Engineer: The target is the bacterial putative HNH nuclease YajD: MAKYCRQEGCRSLIEKGQYCEDHKRKHKVAKRYYSKNKSFYKTNEWKSVADFIRYRDGYKCTVCGKPVFGRDSQVDHIKPIWLNPNLRLDVNNLRLVCSMCHPKVEYRPLNQNELNLKKNYDPSEYF

The starting design is a 69-residue minibinder: QSQFANLEPPAPEEREADRRFEEAASRSQREGRPITDAQVDRIVDRHGGGAMFRRTLRMFAPVFARLAQ

In silico complex, binder last:
Amino acid sequence: MAKYCRQEGCRSLIEKGQYCEDHKRKHKVAKRYYSKNKSFYKTNEWKSVADFIRYRDGYKCTVCGKPVFGRDSQVDHIKPIWLNPNLRLDVNNLRLVCSMCHPKVEYRPLNQNELNLKKNYDPSEYF
Amino acid sequence: QSQFANLEPPAPEEREADRRFEEAASRSQREGRPITDAQVDRIVDRHGGGAMFRRTLRMFAPVFARLAQ
């Protein structure tokens, strides 16, 4: 039984799920910022170290060089937490990036070992 | 908001001292020992920096040795 994609204004018909393929990708991008590490980002330790990184990097994106403020001011894990949880606060593993550059530097294909590590990652072991 | 909001970034002449402080911060994280005010003072005295920069580094100095990781 066909139904409309749930994206407002979309006329695509689909047989299952909630969104057509185009809007499924857009909603996955929006959910990309949701993470198993939500409680870590609330800690005072993270906030203090992240503020040092903003200070260290001159309040500019280290990728594109533009000044960054508010929600555009994001601190990137060079090696993601699921790969190296012990480096999550390491200043050598952190850099300031803007919201435009952050997804670009996070995306890369994962090999099977990395896929297994990511699948099995349990943040409660660390924080 | 964080107590570190709106800090002036390091001036160009403070770049070397800031780099040395980053090295100390990395060591502090690995060894679990805080950077002391004396270590900050030695960095700034040797490599240059103003009073505000010194205070800023002293504010960050205890941050890296916390064992909440």
């Amino acid at each position: 039984m066909a139904k409309y994609c749930r994206q407002e204004g979309c006329r695509s018909l689909i047989e299952k799920g909630q969104y057509c393929e185009d809007h499924k990708r857009k909603h996955k991008v929006a959910k990309r910022y949701y993470s198993k590490n939500k409680s870590f980002y609330k800690t005072n330790e993270w906030k203090s170290v992240a503020d040092f990184i903003r200070y260290r990097d001159g309040y500019k994106c280290t990728v594109c060089g533009k000044p960054v403020f508010g929600r555009d001011s994001q601190v990137d894990h060079i090696k993601p937490i699921w790969l190296n949880p012990n480096l999550r606060l390491d200043v050598n593993n952190l850099r300031l990036v803007c919201s435009m550059c952050h997804p670009k530097v996070e995306y890369r294909p994962l090999n099977q070992n990395e896929l297994n590590l990511k699948k099995n990652y349990d943040p409660s072991e660390y924080f | 908001q964080s107590q570190f909001a709106n800090l002036e970034p390091p001036a160009p002449e403070e770049r070397e001292a800031d780099r040395r402080f980053e090295e100390a911060a990395s060591r502090s994280q690995r060894e679990g020992r805080p950077i002391t005010d004396a270590q900050v003072d030695r960095i700034v005295d040797r490599h240059g920096g103003g009073a505000m920069f010194r205070r800023t580094l002293r504010m960050f100095a205890p941050v890296f040795a916390r064992l909440a990781q």

Where do they meet?

Analyst: The structures and binding effects described here are computed, not measured. The target offers a helical face with S48, D51, F52, Y55 and R56, plus loop residues G58, Y59 and L89 to N92. Binder helix 3 lays F60 and F64 on this surface, helix 1 contributes F21, E22, S26 and Q29, and the binder's N-terminal loop runs past target D51, Y55 and Y59.

Engineer: The first step changes the binder with E8->F in the loop and F60->Y in helix 3. What happens?

Analyst: The pair is predicted to be harmful. Binder F60 rests against target D51, F52 and Y55, while E8 only grazes target Y55. The variant has no reliable placement, so its contacts are unknown. Burying tyrosine's hydroxyl may be costly, but either substitution could be responsible.

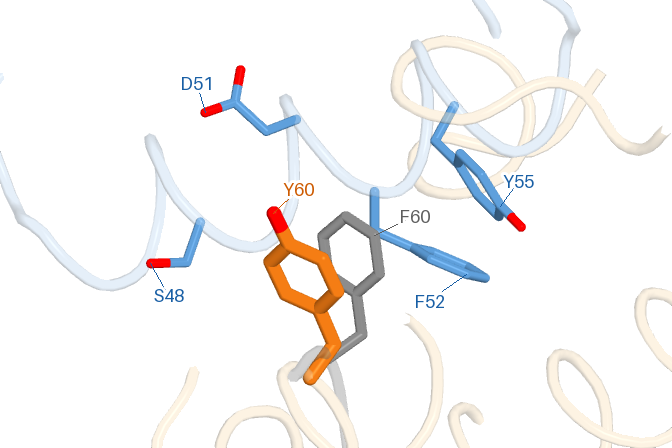
F60->Y overlaid on the earlier pose, with the old side chain gray, the new one orange, and target S48, D51, F52 and Y55 blue. The close-ups each come from a single predicted structure, whose polar contacts are dashed; some don't hold up in repeat predictions, and the text doesn't count them.

Engineer: What about F60->L with A68->L, both in helix 3?

Analyst: The calculation strongly disfavors them, and no dependable complex emerges. Binder A68 has no lasting target contact to lose, so suspicion falls on position 60, where leucine lacks the flat ring that meets target F52 and Y55.

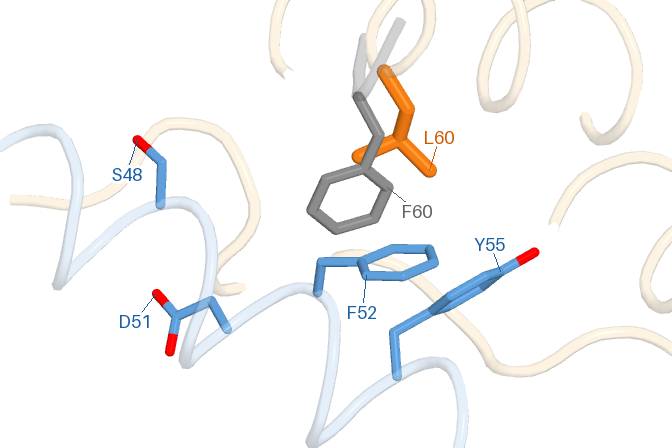
F60->L beside target S48, D51, F52 and Y55.

Engineer: And P9->L in the loop with F64->I in helix 3?

Analyst: This step is predicted to be very harmful. In the incumbent, the best design so far, P9 lies against target G58 and Y59, and F64 against target F52 and V91. The variant cannot be placed with confidence. Losing proline may loosen the loop, and isoleucine may not span the ring's space.

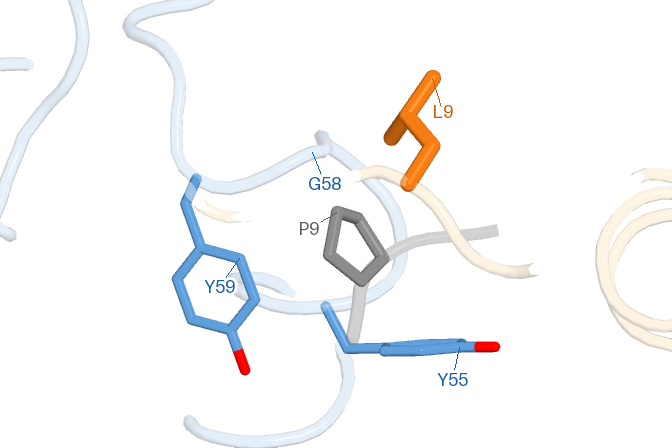
P9->L with target Y55, G58 and Y59.

Engineer: Next come S2->N in the loop and E22->V in helix 1.

Analyst: They are strongly favored by the calculation, and the variant becomes the incumbent. Binder position 2 goes from a hydrogen bond with target D51 to a faint touch. Position 22 gives up its salt bridge to target R56, but valine still packs there and also reaches target F52. Binder V63 loses target V49. A nonpolar side chain may suit the aromatic ring and arginine's carbon stem better than a charge does, though neither substitution is tested alone.

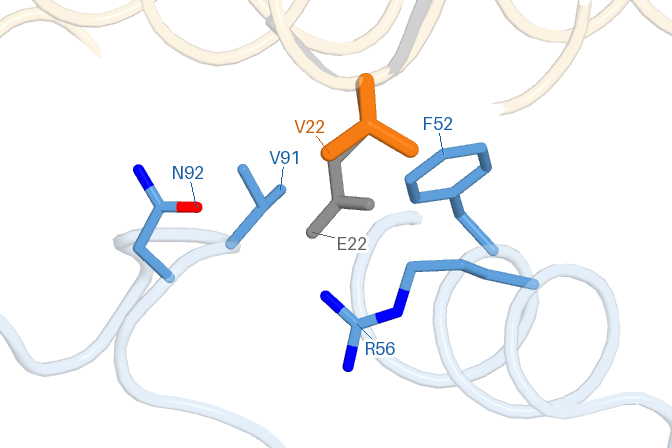
E22->V among target F52, R56, V91 and N92.

Engineer: How do P9->I in the loop and L67->Y in helix 3 fare?

Analyst: They are predicted to be very harmful. Binder I9 keeps proline's contacts with target G58 and Y59. The incumbent's L67 touches target E45, V49 and L89, whereas tyrosine keeps only the last. Binder F4 also loses target S48, while V63 regains target V49. The long, rigid ring may fit this spot poorly.

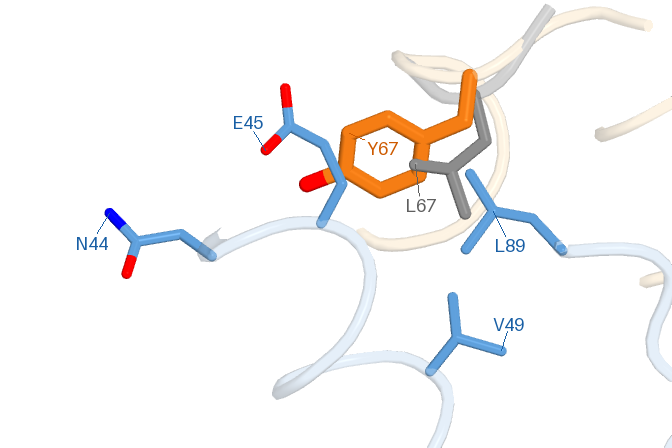
L67->Y near target N44, E45, V49 and L89.

Engineer: What of S26->T in helix 1, with A51->E and P62->R in helix 3?

Analyst: The trio is predicted to be helpful and is carried forward. Binder T26 keeps the hydrogen bond to target N92, and binder positions 51 and 62 have no stable contact before or after. Binder V22 actually loses target F52, and L67 loses target V49 and L89, so the contacts don't explain the gain. Removing a proline may steady helix 3.

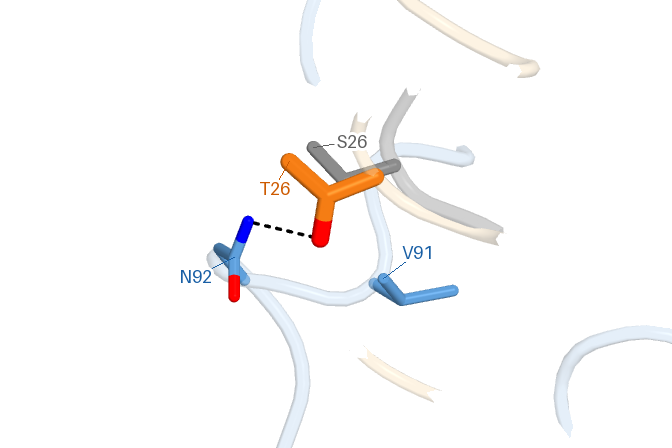
S26->T next to target V91 and N92.

Engineer: Now F64->Y and R66->Y, both in helix 3?

Analyst: These are heavily disfavored, leaving the binding mode unresolved. Binder R66 only skims target S48, but F64 sits on target F52 and V91. Those nonpolar side chains offer a hydroxyl no hydrogen-bond partner, which could account for the loss.

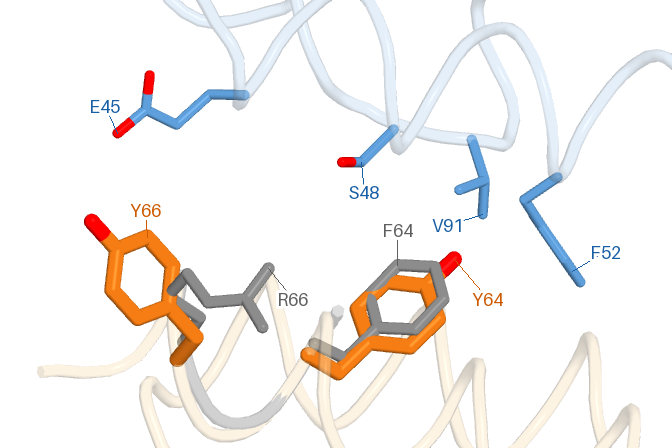
F64->Y and R66->Y overlaid on the earlier pose, with target E45, S48, F52 and V91.

Engineer: What do E8->M in the loop and T26->N in helix 1 do?

Analyst: They are predicted to be harmless but bring no gain, so the incumbent stays. Binder position 8 still just brushes target Y55. N26 loses the hydrogen bond to target N92, only grazing it and V91. Binder D18 gains packing and a hydrogen bond with target Y55, while the loop loses contacts with target D51, Y55 and Y59. These shifts may cancel out.

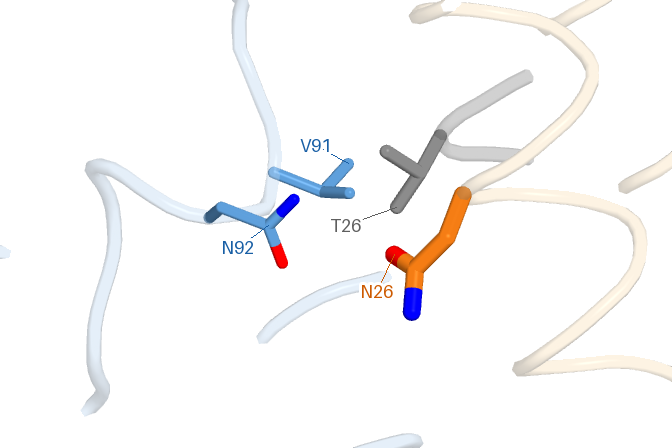
T26->N with target V91 and N92.

Engineer: Suppose T26->L comes with F60->N and F64->Y.

Analyst: The calculation disfavors that strongly and gives no trustworthy pose. Binder L26 cannot keep threonine's hydrogen bond to target N92, and both phenylalanines that cover target F52 become more polar. Disrupting that nonpolar patch is the likelier cause, since the previous step loses the same hydrogen bond without net harm.

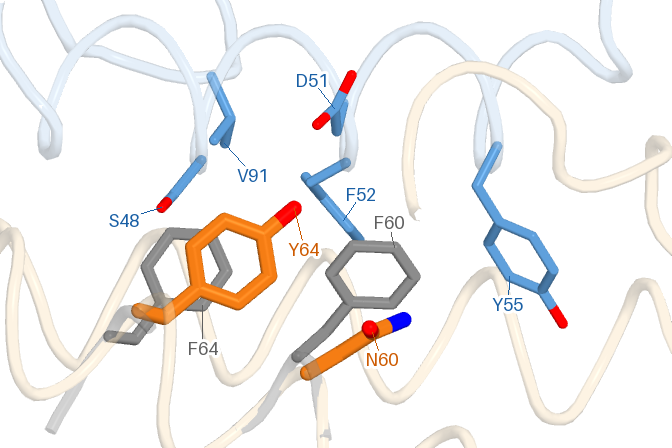
F60->N and F64->Y overlaid on the earlier pose, with target S48, D51, F52, Y55 and V91.

Engineer: And R30->E in helix 1 with L67->Y?

Analyst: The prediction is that they are very harmful. Binder R30 has no persistent contact, and L67 now packs only against target E45. The variant's placement is uncertain. Tyrosine at 67 appears in two large losses with different partners, which points toward it without clearing the charge reversal.

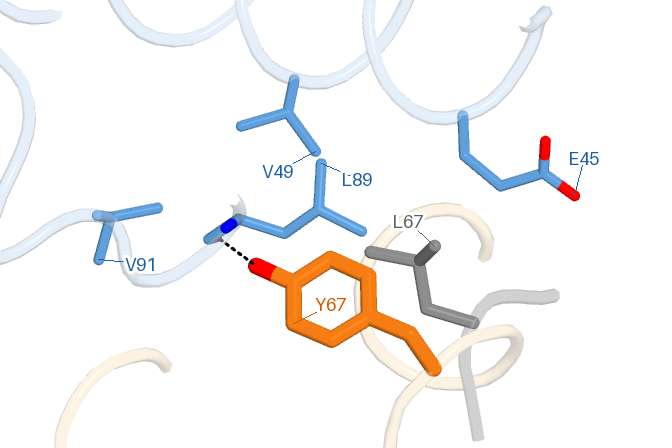
L67->Y beside target E45, V49, L89 and V91.

Engineer: How about V22->S and Q29->I, both in helix 1?

Analyst: This step is strongly disfavored. Binder Q29 hydrogen-bonds to the backbone of target L89 and V91 and leans on target D90, whereas isoleucine hardly reaches L89. Binder S22 trades valine's packing on target R56 for glancing contacts with target F52, R56 and V91. Helix 1 seems to lose two holds at once: an amide that pairs with exposed backbone, and a nonpolar contact.

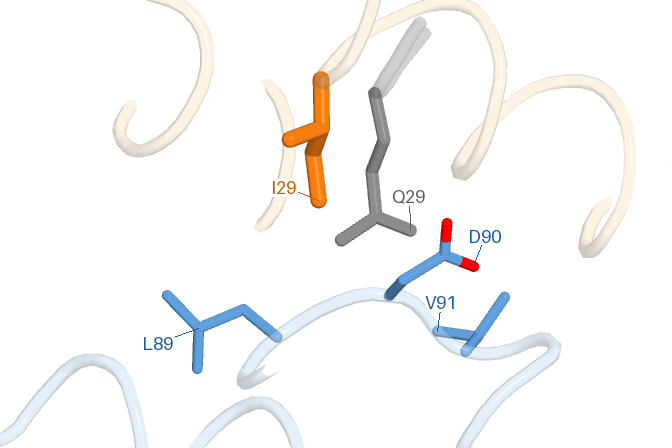
Q29->I with target L89, D90 and V91.

Engineer: Next are L57->E and F60->H in helix 3.

Analyst: They are predicted to be very harmful, with no credible pose. Binder L57 only grazes target Y55, but a charge there might disturb the binder's own packing. Histidine keeps a ring at 60, though a smaller, more polar one that probably covers target F52 and Y55 less well.

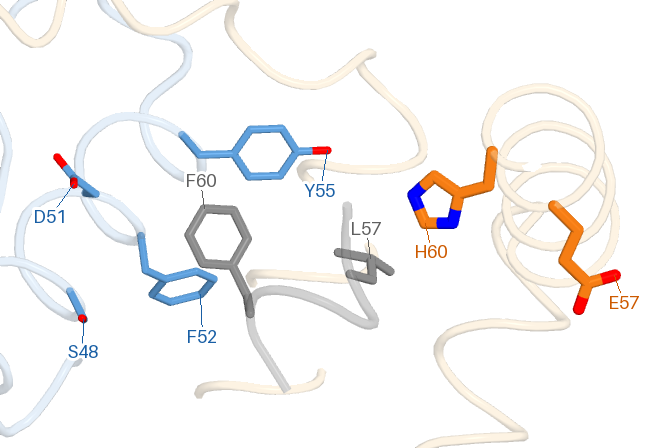
F60->H and L57->E overlaid on the earlier pose, with target S48, D51, F52 and Y55.

Engineer: What follows from F53->V and F64->R in the same helix?

Analyst: The calculation heavily disfavors them and cannot settle the complex. Binder F53 by now touches target Y55 only lightly. Arginine at 64 would bring a charge to where phenylalanine meets target F52 and V91, plausibly the greater cost.

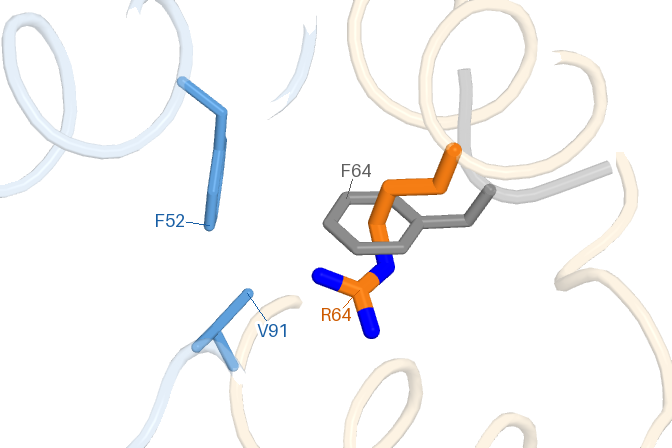
F64->R overlaid on the earlier pose, with target F52 and V91.

Engineer: And F21->M in helix 1 with L67->R?

Analyst: This pair is predicted to be very harmful. The incumbent has F21 against target F52 and L67 against target E45; the new contacts cannot be read reliably. Methionine gives up ring-to-ring packing, and any attraction between arginine and target E45 fails to rescue the pair.

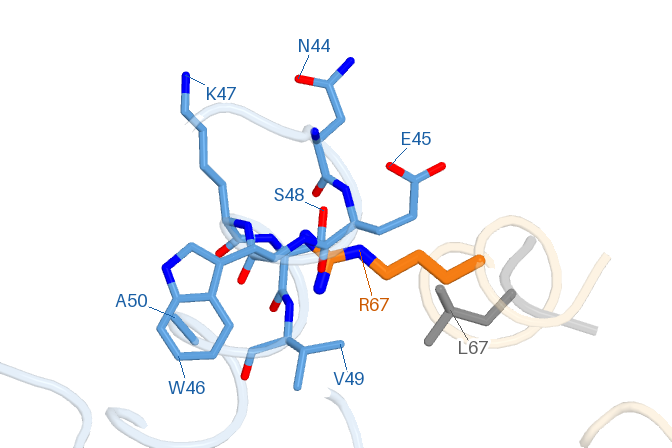
L67->R overlaid on the earlier pose, with target residues N44 through A50.

Engineer: What about L57->K with L67->F in helix 3?

Analyst: Together they are strongly disfavored. Without a firm pose, the fate of binder L57's light touch on target Y55 and L67's packing on target E45 is unknown. Every replacement at 67 so far is larger than leucine, so space may be limited, though lysine could also unsettle the fold.

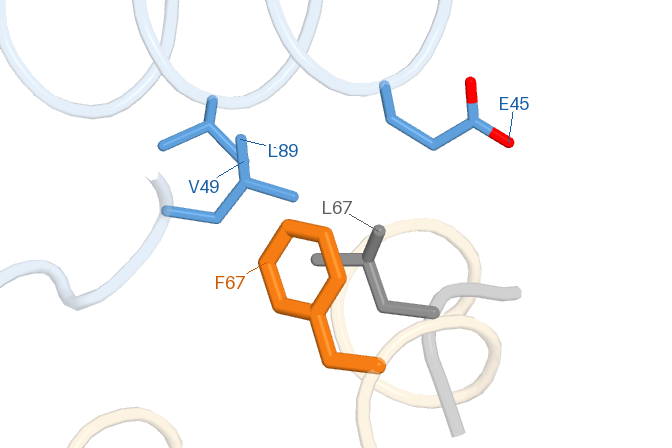
L67->F near target E45, V49 and L89.

Engineer: Then D18->S and R30->T in helix 1, with F60->W?

Analyst: The set is predicted to be harmful. Binder S18 turns a faint touch on target Y55 into packing and a hydrogen bond, and T30 newly brushes target N92. W60 keeps phenylalanine's partners and adds a hydrogen bond to the backbone of target S48. Binder V22 and L67 regain target F52 and L89 respectively, but binder F4 loses target D51 and binder T56 loses target Y55. The contacts don't clearly explain the result; the larger ring may displace its neighbors.

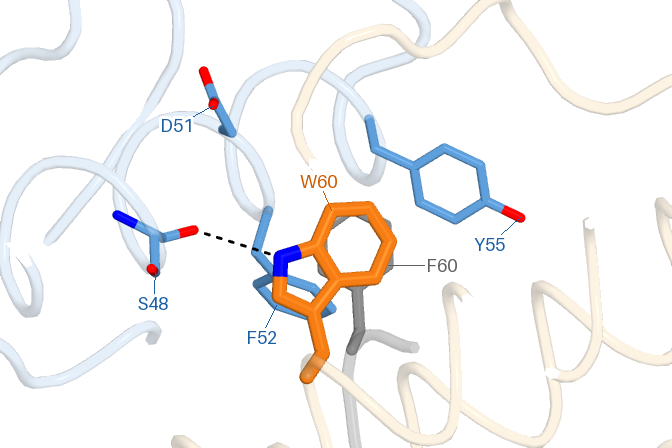
F60->W against target S48, D51, F52 and Y55.

Engineer: How does T26->I with F64->L turn out?

Analyst: It is strongly disfavored by the calculation, and no clear binding mode remains. Isoleucine lacks the hydroxyl that binder T26 offers target N92. Leucine at 64 is still nonpolar, so target F52 and V91 may need the ring's shape as well as its oiliness.

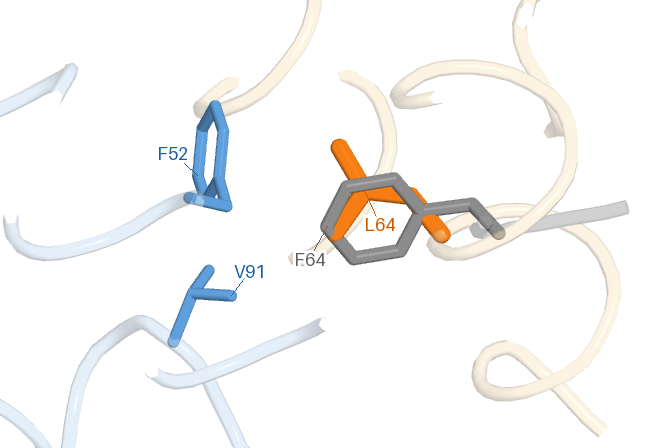
F64->L beside target F52 and V91.

Engineer: And Q3->P in the loop with D18->L in helix 1?

Analyst: These are predicted to be helpful, and both are kept. Binder position 3 makes no steady contact either way. D18 only skims target Y55 and R56, whereas leucine packs against both. That suggests a benefit from extending the nonpolar surface, although proline might contribute by stiffening the loop.

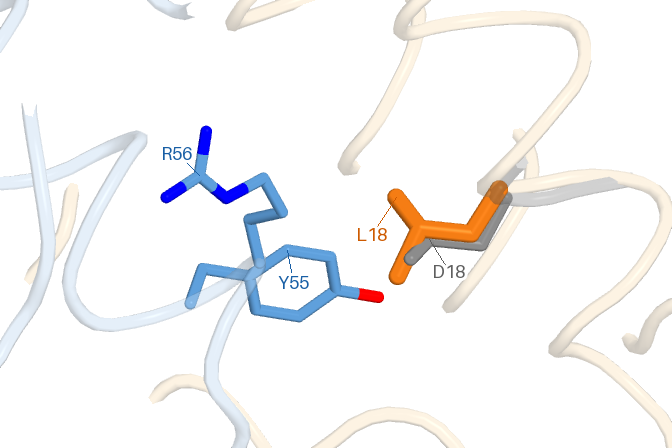
D18->L with target Y55 and R56.

Engineer: Which design is best overall?

Analyst: The one carrying S2->N, Q3->P, D18->L, E22->V, S26->T, A51->E and P62->R. It is strongly favored over the start, and its interface is predicted with confidence: QNPFANLEPPAPEEREALRRFVEAATRSQREGRPITDAQVDRIVDRHGGGEMFRRTLRMFARVFARLAQ

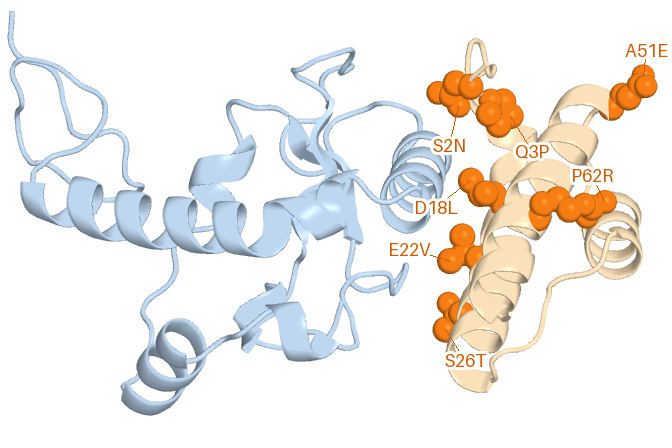
The final complex, with the target pale blue, the binder pale orange, and side chains that differ from the start as orange spheres.

Engineer: So what does this target want from a binder?

Analyst: The predictions favor nonpolar cover over target F52, Y55 and V91, supplied by binder phenylalanines at 21, 60 and 64. Beside target R56, they favor leucine at 18 and valine at 22 over acidic residues, despite the target's positive charge there. At the edge, the favored designs keep glutamine at 29 for the backbone of target L89 and V91, and a small polar residue at 26 near target N92.

They disfavor designs that replace binder F60 or F64, even with similar residues, that enlarge L67, that put a charge at 57, or that give up P9. Because every step combines substitutions, these preferences are inferences, best supported at 60, 64 and 67, where losses recur with different partners.